Engineer: A tryptophan on one of the target's helices sits in the middle of this site, with an arginine a turn away. The target is an HNH endonuclease from Streptomycetaceae, possibly just one domain, and the binder is a nanobody, numbered sequentially along its chain.

Target: MKRPGNVLTAVLAAHGGRCACHGACGKTHTGDDERCNATHSAKNKPLLAAPQTPHASEVQNAAAPLAELRPWCWACWRDALAAERARVSEQRSQELADMQIDLFDIGTDTAA

Starting binder: EVQLVESGGGLVQAGGSLRLSCVASGITISEAFMAWYRQPPGNERDWVATIDQGLTSYADSVKGRFTVSRDNAKNTLYLQMNSLEPEDTATYYCWDFDNDIWGQGTLVTVSS

Predicted complex (target, then binder):
């Protein structure tokens, strides 16, 4: 049904114990390879197995296949997810604005 | 202000089950990055489980026995604990990562 709790173990084995963020969180990482330096701490703050590219949708993130998962520190994951949700929200707002311009742009000069 | 209140702890025989609750106020649990920690008597606080949206992960010692979930309508985080062992005896805390807020804890004692 759901992926087993062993998913993080598999992701760490495949990708190492270091956060995989290269800047999707919106920060410029100053570590080697321009990559976050946060490392796995099993007792304190473990890395999160989460999609390499965050989805705005909770369902898509939860359903992502094992091959798509990467290790993330919590801070980078939360910021990257927020950035993706902001991008999708902005795209929707622009689509709505474009539709409103089409509907009301017949001889009227009204700033939105 | 953010508040977290745990409940559901108690005395249970080995092999039994308990469900812990963490009722949140001041945050929306469906959007929060939440974790369960536990502090065994005389020991440090150890990570148990994490939930962010539909992404969950578990410490090796509890995999297959514990399940984290939430009820968004009640703004409540749950920890279902099955097949309890004496080693699970601890004070259990919920934690909100984004605000760095802890609950006061609920004691679970597992007798042999």
């Amino acid at each position: 049904m759901k992926r087993p709790g062993n998913v993080l173990t598999a992701v760490l084995a495949a990708h190492g114990g270091r956060c995989a963020c290269h800047g999707a969180c919106g920060k410029t990482h100053t570590g080697d390879d321009e990559r976050c330096n946060a490392t796995h701490s099993a007792k304190n703050k473990p890395l999160l197995a989460a999609p390499q590219t965050p989805h705005a949708s909770e369902v898509q993130n939860a359903a992502a296949p094992l091959a798509e998962l990467r290790p993330w520190c919590w801070a980078c994951w939360r910021d990257a997810l927020a950035a993706e949700r902001a991008r999708v929200s902005e795209q929707r707002s622009q689509e709505l604005a474009d539709m409103q311009i089409d509907l009301f742009d017949i001889g009227t000069d009204t700033a939105a | 202000e953010v508040q977290l209140v745990e409940s559901g702890g108690g005395l249970v025989q080995a092999g039994g089950s308990l469900r812990l609750s963490c009722v949140a106020s001041g945050i929306t649990i469906s959007e929060a990055f939440m974790a369960w920690y536990r502090q065994p008597p005389g020991n440090e606080r150890d990570w148990v489980a994490t939930i962010d949206q539909g992404l969950t992960s578990y410490a090796d010692s509890v995999k297959g026995r514990f399940t984290v979930s939430r009820d968004n309508a009640k703004n409540t985080l749950y920890l279902q604990m099955n097949s309890l062992e004496p080693e699970d005896t601890a004070t259990y805390y919920c934690w909100d990562f984004d605000n760095d807020i802890w609950g006061q804890g609920t004691l679970v004692t597992v007798s042999s």

Analyst: Those are the target's W74 and R78. Every structure and outcome here is computed, not measured.

Engineer: In the binder's CDR3, W95 rests on target K45 and W74, and F97 on W74, A75 and R78. Assume W95→S and F97→A go in. Is binding predicted to drop?

Analyst: Yes, sharply, and the variant has no reliable placement on the target. Two large rings become stubs, which probably uncovers W74. The starting design remains the baseline.

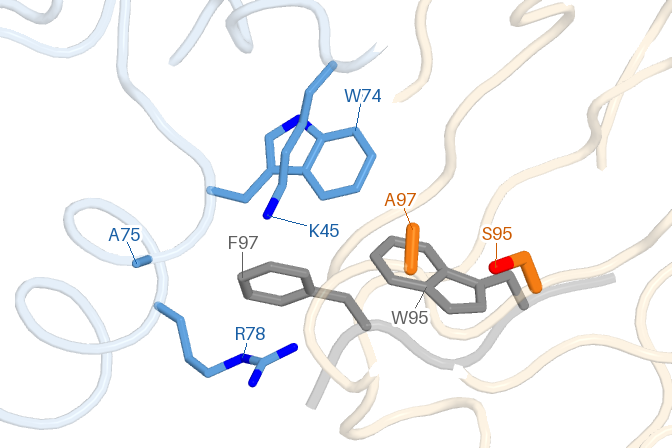
W95→S and F97→A by target K45, W74, A75 and R78, with old side chains gray, new ones orange and target residues blue. In every panel, a dashed line is a polar contact in that particular model; the description keeps to bonds found in a majority of the models.

Engineer: In CDR2, the backbone of G54 hydrogen-bonds to target E58. Does G54→Y help or hurt, paired with F97→Q at the ring against W74?

Analyst: It hurts badly in the prediction, leaving no trustworthy pose. Tyrosine may not fit where glycine does, and glutamine lacks a broad nonpolar face. Either could be responsible.

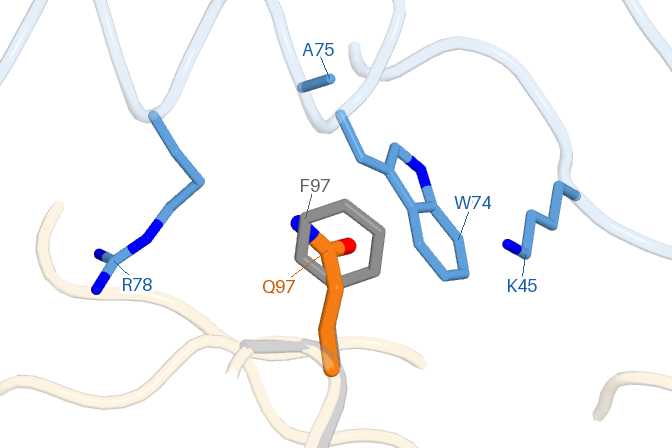
F97→Q, overlaid on the baseline pose, near target W74, A75 and R78.

Engineer: Binder S57 grazes target L48, and D98 forms a salt bridge with R78. Would S57→K with D98→T be a step backward?

Analyst: Yes, predicted binding worsens greatly, and the docking is uncertain. Threonine cannot offset the arginine's charge, while lysine brings a long, charged chain toward a leucine. Both are plausible costs.

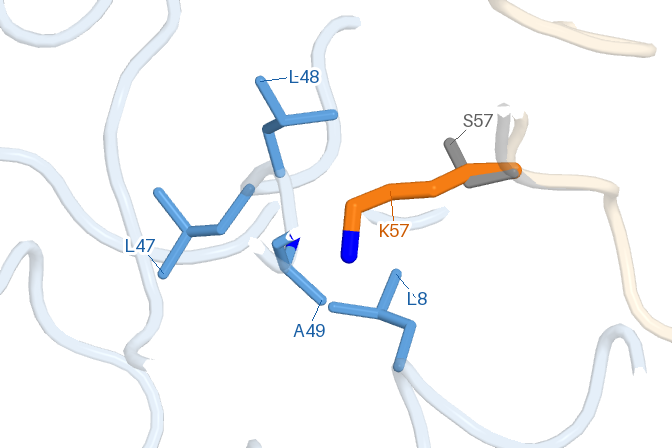
S57→K, overlaid on the baseline pose, near target L8, L48 and A49.

Engineer: Binder Q53 lies against target E58 and hydrogen-bonds to R85. If Q53→R goes in with F97→D, replacing the ring on W74 and R78, is the complex more or less stable?

Analyst: Less stable, as modelled, with no dependable pose. An aspartate near R78 sounds complementary, but it probably cannot replace the ring's packing. The new arginine might also repel R85.

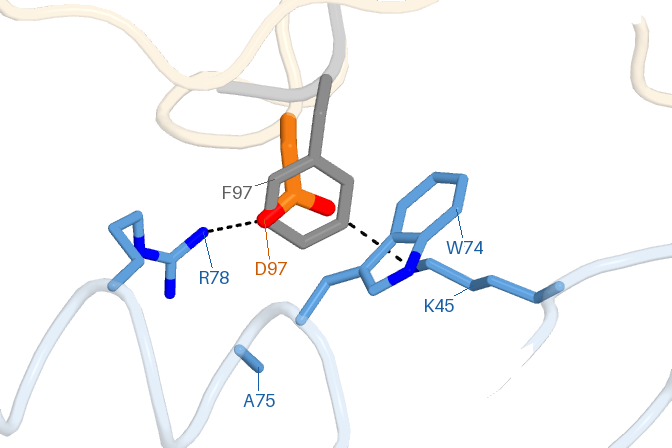
F97→D beside target K45, W74, A75 and R78.

Engineer: Binder A32 only brushes target R78, while D98 pairs with its charge. Do A32→I and D98→N make it bind better?

Analyst: No, it is predicted to bind far worse, with no settled position. Asparagine keeps aspartate's shape without its charge, so the salt bridge may matter, though isoleucine could also crowd CDR1. The baseline is still the starting design.

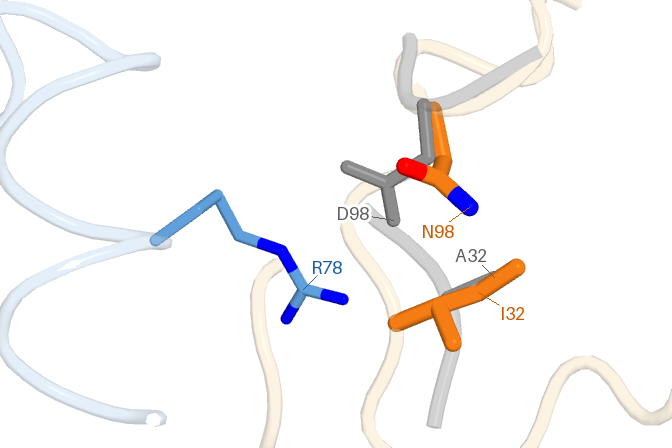
A32→I and D98→N, overlaid on the baseline pose, beside target R78.

Engineer: Binder D52 hydrogen-bonds to target W77 and forms a salt bridge with R78. Assume D52→P comes with F97→Y, at the ring touching W74, A75 and R78. Is binding predicted to drop?

Analyst: No, it is predicted to rise greatly, and this becomes the baseline. P52 gives up those polar contacts and packs against target L48. Y97 stays on W74 and adds a hydrogen bond to the backbone of A75. Elsewhere, binder S57 meets L8 and D60 hydrogen-bonds to T9, while E31 loses its backbone bond to R78. Proline may stiffen CDR2, and tyrosine offers both a ring and a hydroxyl, but their shares cannot be separated.

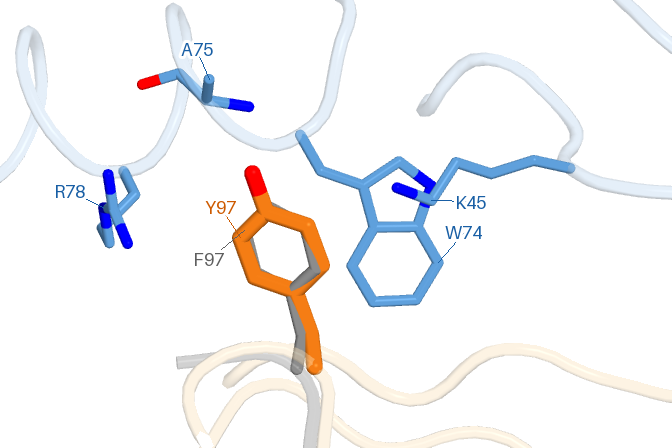
F97→Y beside target K45, W74, A75 and R78.

Engineer: Binder A35 sits at the edge of target W74, and L55 packs against A50, N61 and W77. Does A35→E with L55→I help or hurt?

Analyst: It hurts predicted binding heavily, and no convincing pose emerges. Glutamate may bury a charge beside the tryptophan. Isoleucine is the milder change, though its effect is not isolated.

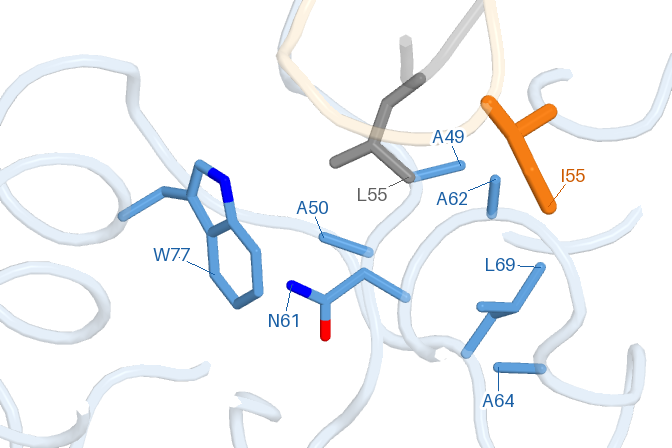
L55→I, overlaid on the baseline pose, near target A50, N61, A62 and W77.

Engineer: Binder E31 now has no consistent contact, and L55 still lies on target A50, N61 and W77. Would E31→D with L55→V be a step backward?

Analyst: No, a predicted step forward, and both swaps join the baseline. D31 has no consistent contact either, while V55 finds different partners in target V7, A62 and L69. The backbone of binder P52 gains a hydrogen bond to W77, and Q53 leaves E58. The shorter valine may let CDR2 settle against that nonpolar patch, though D31 could contribute indirectly.

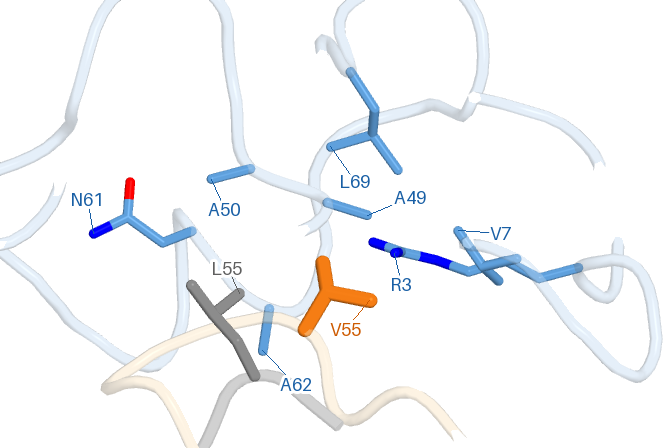
L55→V among target V7, N61, A62 and L69.

Engineer: Binder S30 skims target E58, and V55 sits on V7, A62 and L69. With S30→Y and V55→D, is the complex more or less stable?

Analyst: Much less stable in the prediction, with no clear docking. Aspartate would pay to shed water among those nonpolar residues, and the bulky tyrosine may add to the problem.

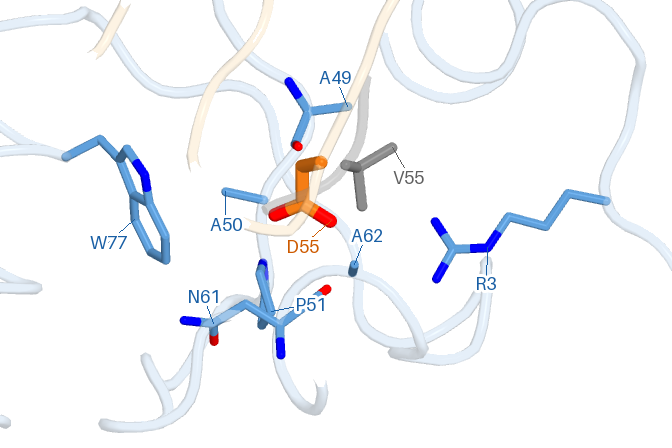
V55→D, overlaid on the baseline pose, near target A50, N61, A62 and W77.

Engineer: Binder Q53 now leans on target L81, and W95 on K45 and W74. Do Q53→R and W95→I improve binding?

Analyst: No, predicted binding falls steeply, and the placement is unreliable. Isoleucine is hydrophobic but probably cannot cover what tryptophan's flat ring does. Arginine also adds positive charge near target R78 and R85.

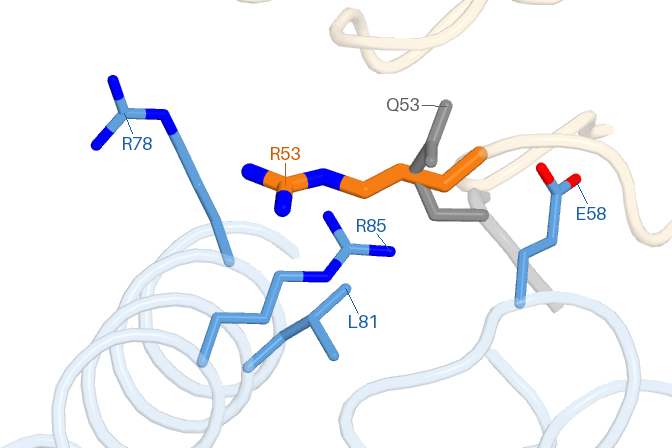
Q53→R, overlaid on the baseline pose, near target E58, R78, L81 and R85.

Engineer: Binder S57 touches target L8. Y97 packs against W74 and R78 and bonds to the backbone of A75. Assume S57→F and Y97→R go in. Is binding predicted to drop?

Analyst: Yes, by a wide margin, with no credible pose. Arginine would face the like charge of R78, and phenylalanine may be too large for the space beside L8.

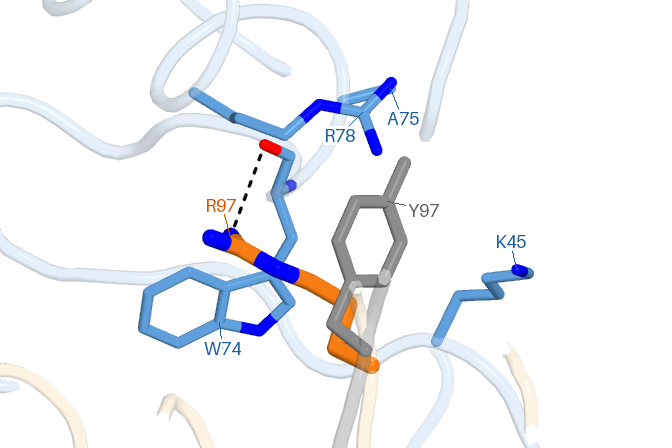
Y97→R beside target K45, W74, A75 and R78.

Engineer: Binder M34 has only a glancing contact with target W74, while V55 meets V7, A62 and L69. Does M34→L with V55→L help or hurt?

Analyst: It hurts, in the prediction. L34 remains marginal, and L55 returns to target N61 and W77. Binder P52 gains packing on W74 but loses its bond to W77, and Q53 regains E58. Binder F33 also comes off L81, and T50 off L48. This partly reverses the shift that accompanied valine, suggesting that the shorter side chain seats CDR2 better, although a second swap is present both times. V55 stays.

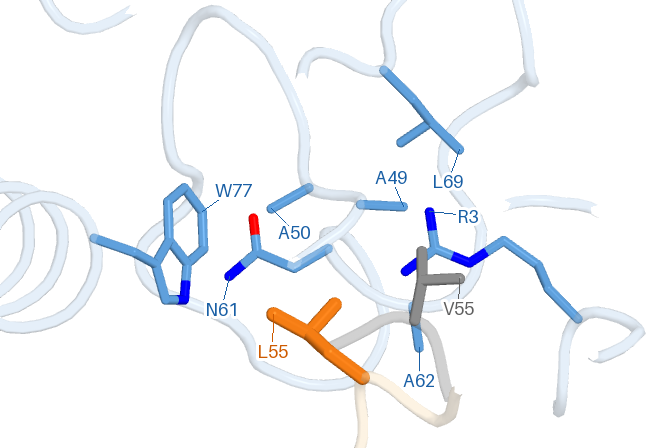
V55→L among target N61, A62, L69 and W77.

Engineer: Binder F33 nestles among target W74, W77, R78 and L81, and Y97 spans W74, A75 and R78. Would F33→Y with Y97→L be a step backward?

Analyst: Yes, a large one for predicted binding, and the pose is in doubt. Leucine has neither the ring nor the hydroxyl, while an extra hydroxyl at 33 may find no room or partner.

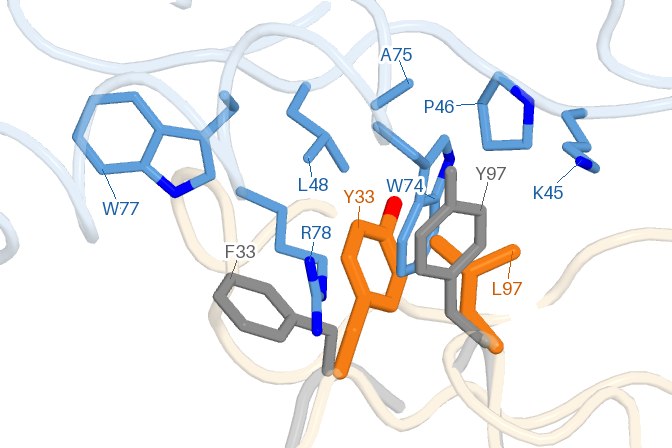
F33→Y and Y97→L, overlaid on the baseline pose, near target W74, A75, W77 and R78.

Engineer: The backbone of binder Y58 hydrogen-bonds to target N6, and W95 covers K45 and W74. With Y58→Q and W95→M, is the complex more or less stable?

Analyst: Far less stable, as computed. Q58 keeps no regular contact, and M95 hardly reaches K45 and W74. Binder F33 loses L81, and P52 loses its bond to W77. Methionine seems too slender to stand in for tryptophan. Glutamine could make the same backbone bond as tyrosine, so that loss may reflect a shifted binder.

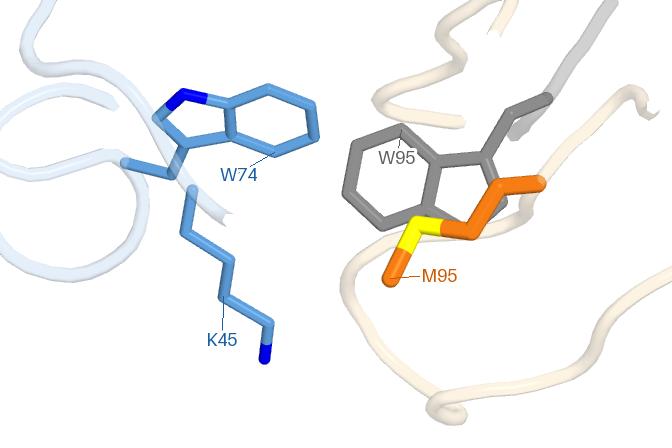
W95→M beside target K45 and W74.

Engineer: Take the same tryptophan on K45 and W74, along with binder S57 against target L8. Do S57→K and W95→S make it bind better?

Analyst: No, predicted binding is much weaker, with no firm placement. Serine probably leaves a gap over W74, and lysine is a poor neighbour for L8. Each swap also appears in an earlier variant that fares badly, but never alone.

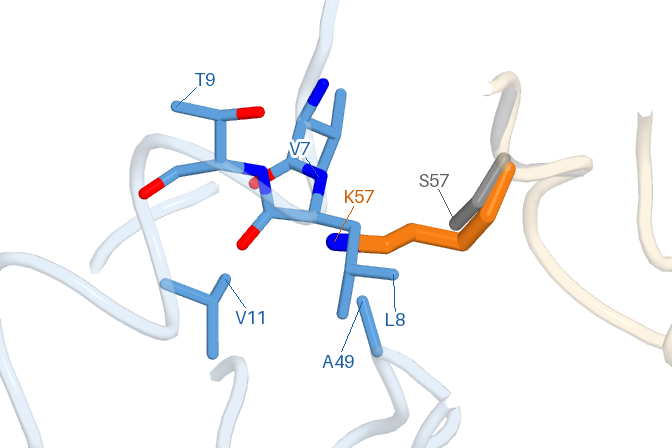
S57→K, overlaid on the baseline pose, near target V7, L8, T9 and A49.

Engineer: Binder A35 now packs against target W74, and Y97 touches W74 and R78 while bonding to A75. Assume A35→V and Y97→P go in. Is binding predicted to drop?

Analyst: Yes, substantially. Both new residues still touch W74, but P97 loses the R78 packing and the A75 hydrogen bond, so merely touching the tryptophan seems insufficient. Proline may also distort CDR3, and valine may crowd the interface.

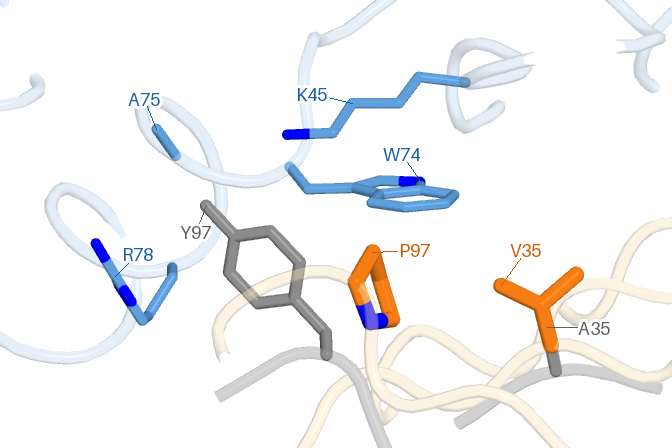
A35→V and Y97→P beside target K45, W74, A75 and R78.

Engineer: Which design is best overall?

Analyst: The one carrying E31→D, D52→P, L55→V and F97→Y. Its predicted binding is far better than the start's, with moderate confidence in the interface.

Final binder: EVQLVESGGGLVQAGGSLRLSCVASGITISDAFMAWYRQPPGNERDWVATIPQGVTSYADSVKGRFTVSRDNAKNTLYLQMNSLEPEDTATYYCWDYDNDIWGQGTLVTVSS

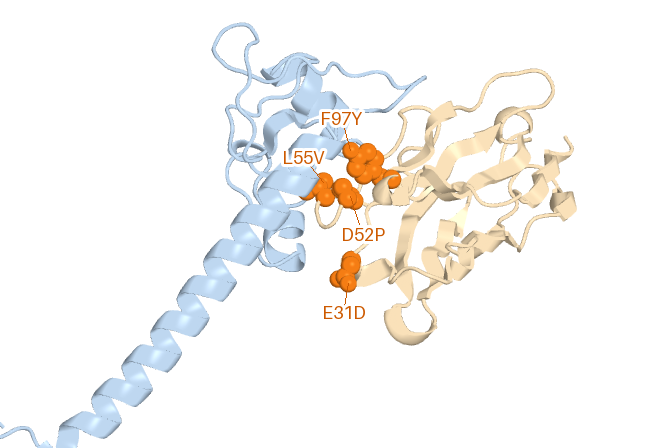
The whole final complex, with the target pale blue, the binder pale orange and side chains that differ from the start as orange spheres.

Engineer: So what does this target want from a binder?

Analyst: The predictions favor aromatic rings around target W74, supplied by binder F33, W95 and Y97, with the tyrosine also bonding to the backbone of A75. They favor an acid at binder 98 for target R78, a proline at 52 against L48, and a compact nonpolar valine at 55 against V7, A62 and L69. Around that core, framework residues E44 and R70 form salt bridges with target K43 and E58, and D60 hydrogen-bonds to N6 and T9, though no variant tests these.

The predictions argue against non-aromatic residues at binder 95 or 97, neutralizing 98, acids at 35 or 55, arginine at 53, and large side chains at 57. Because every variant carries two swaps, these preferences are inferred from pairs and remain uncertain for any single position.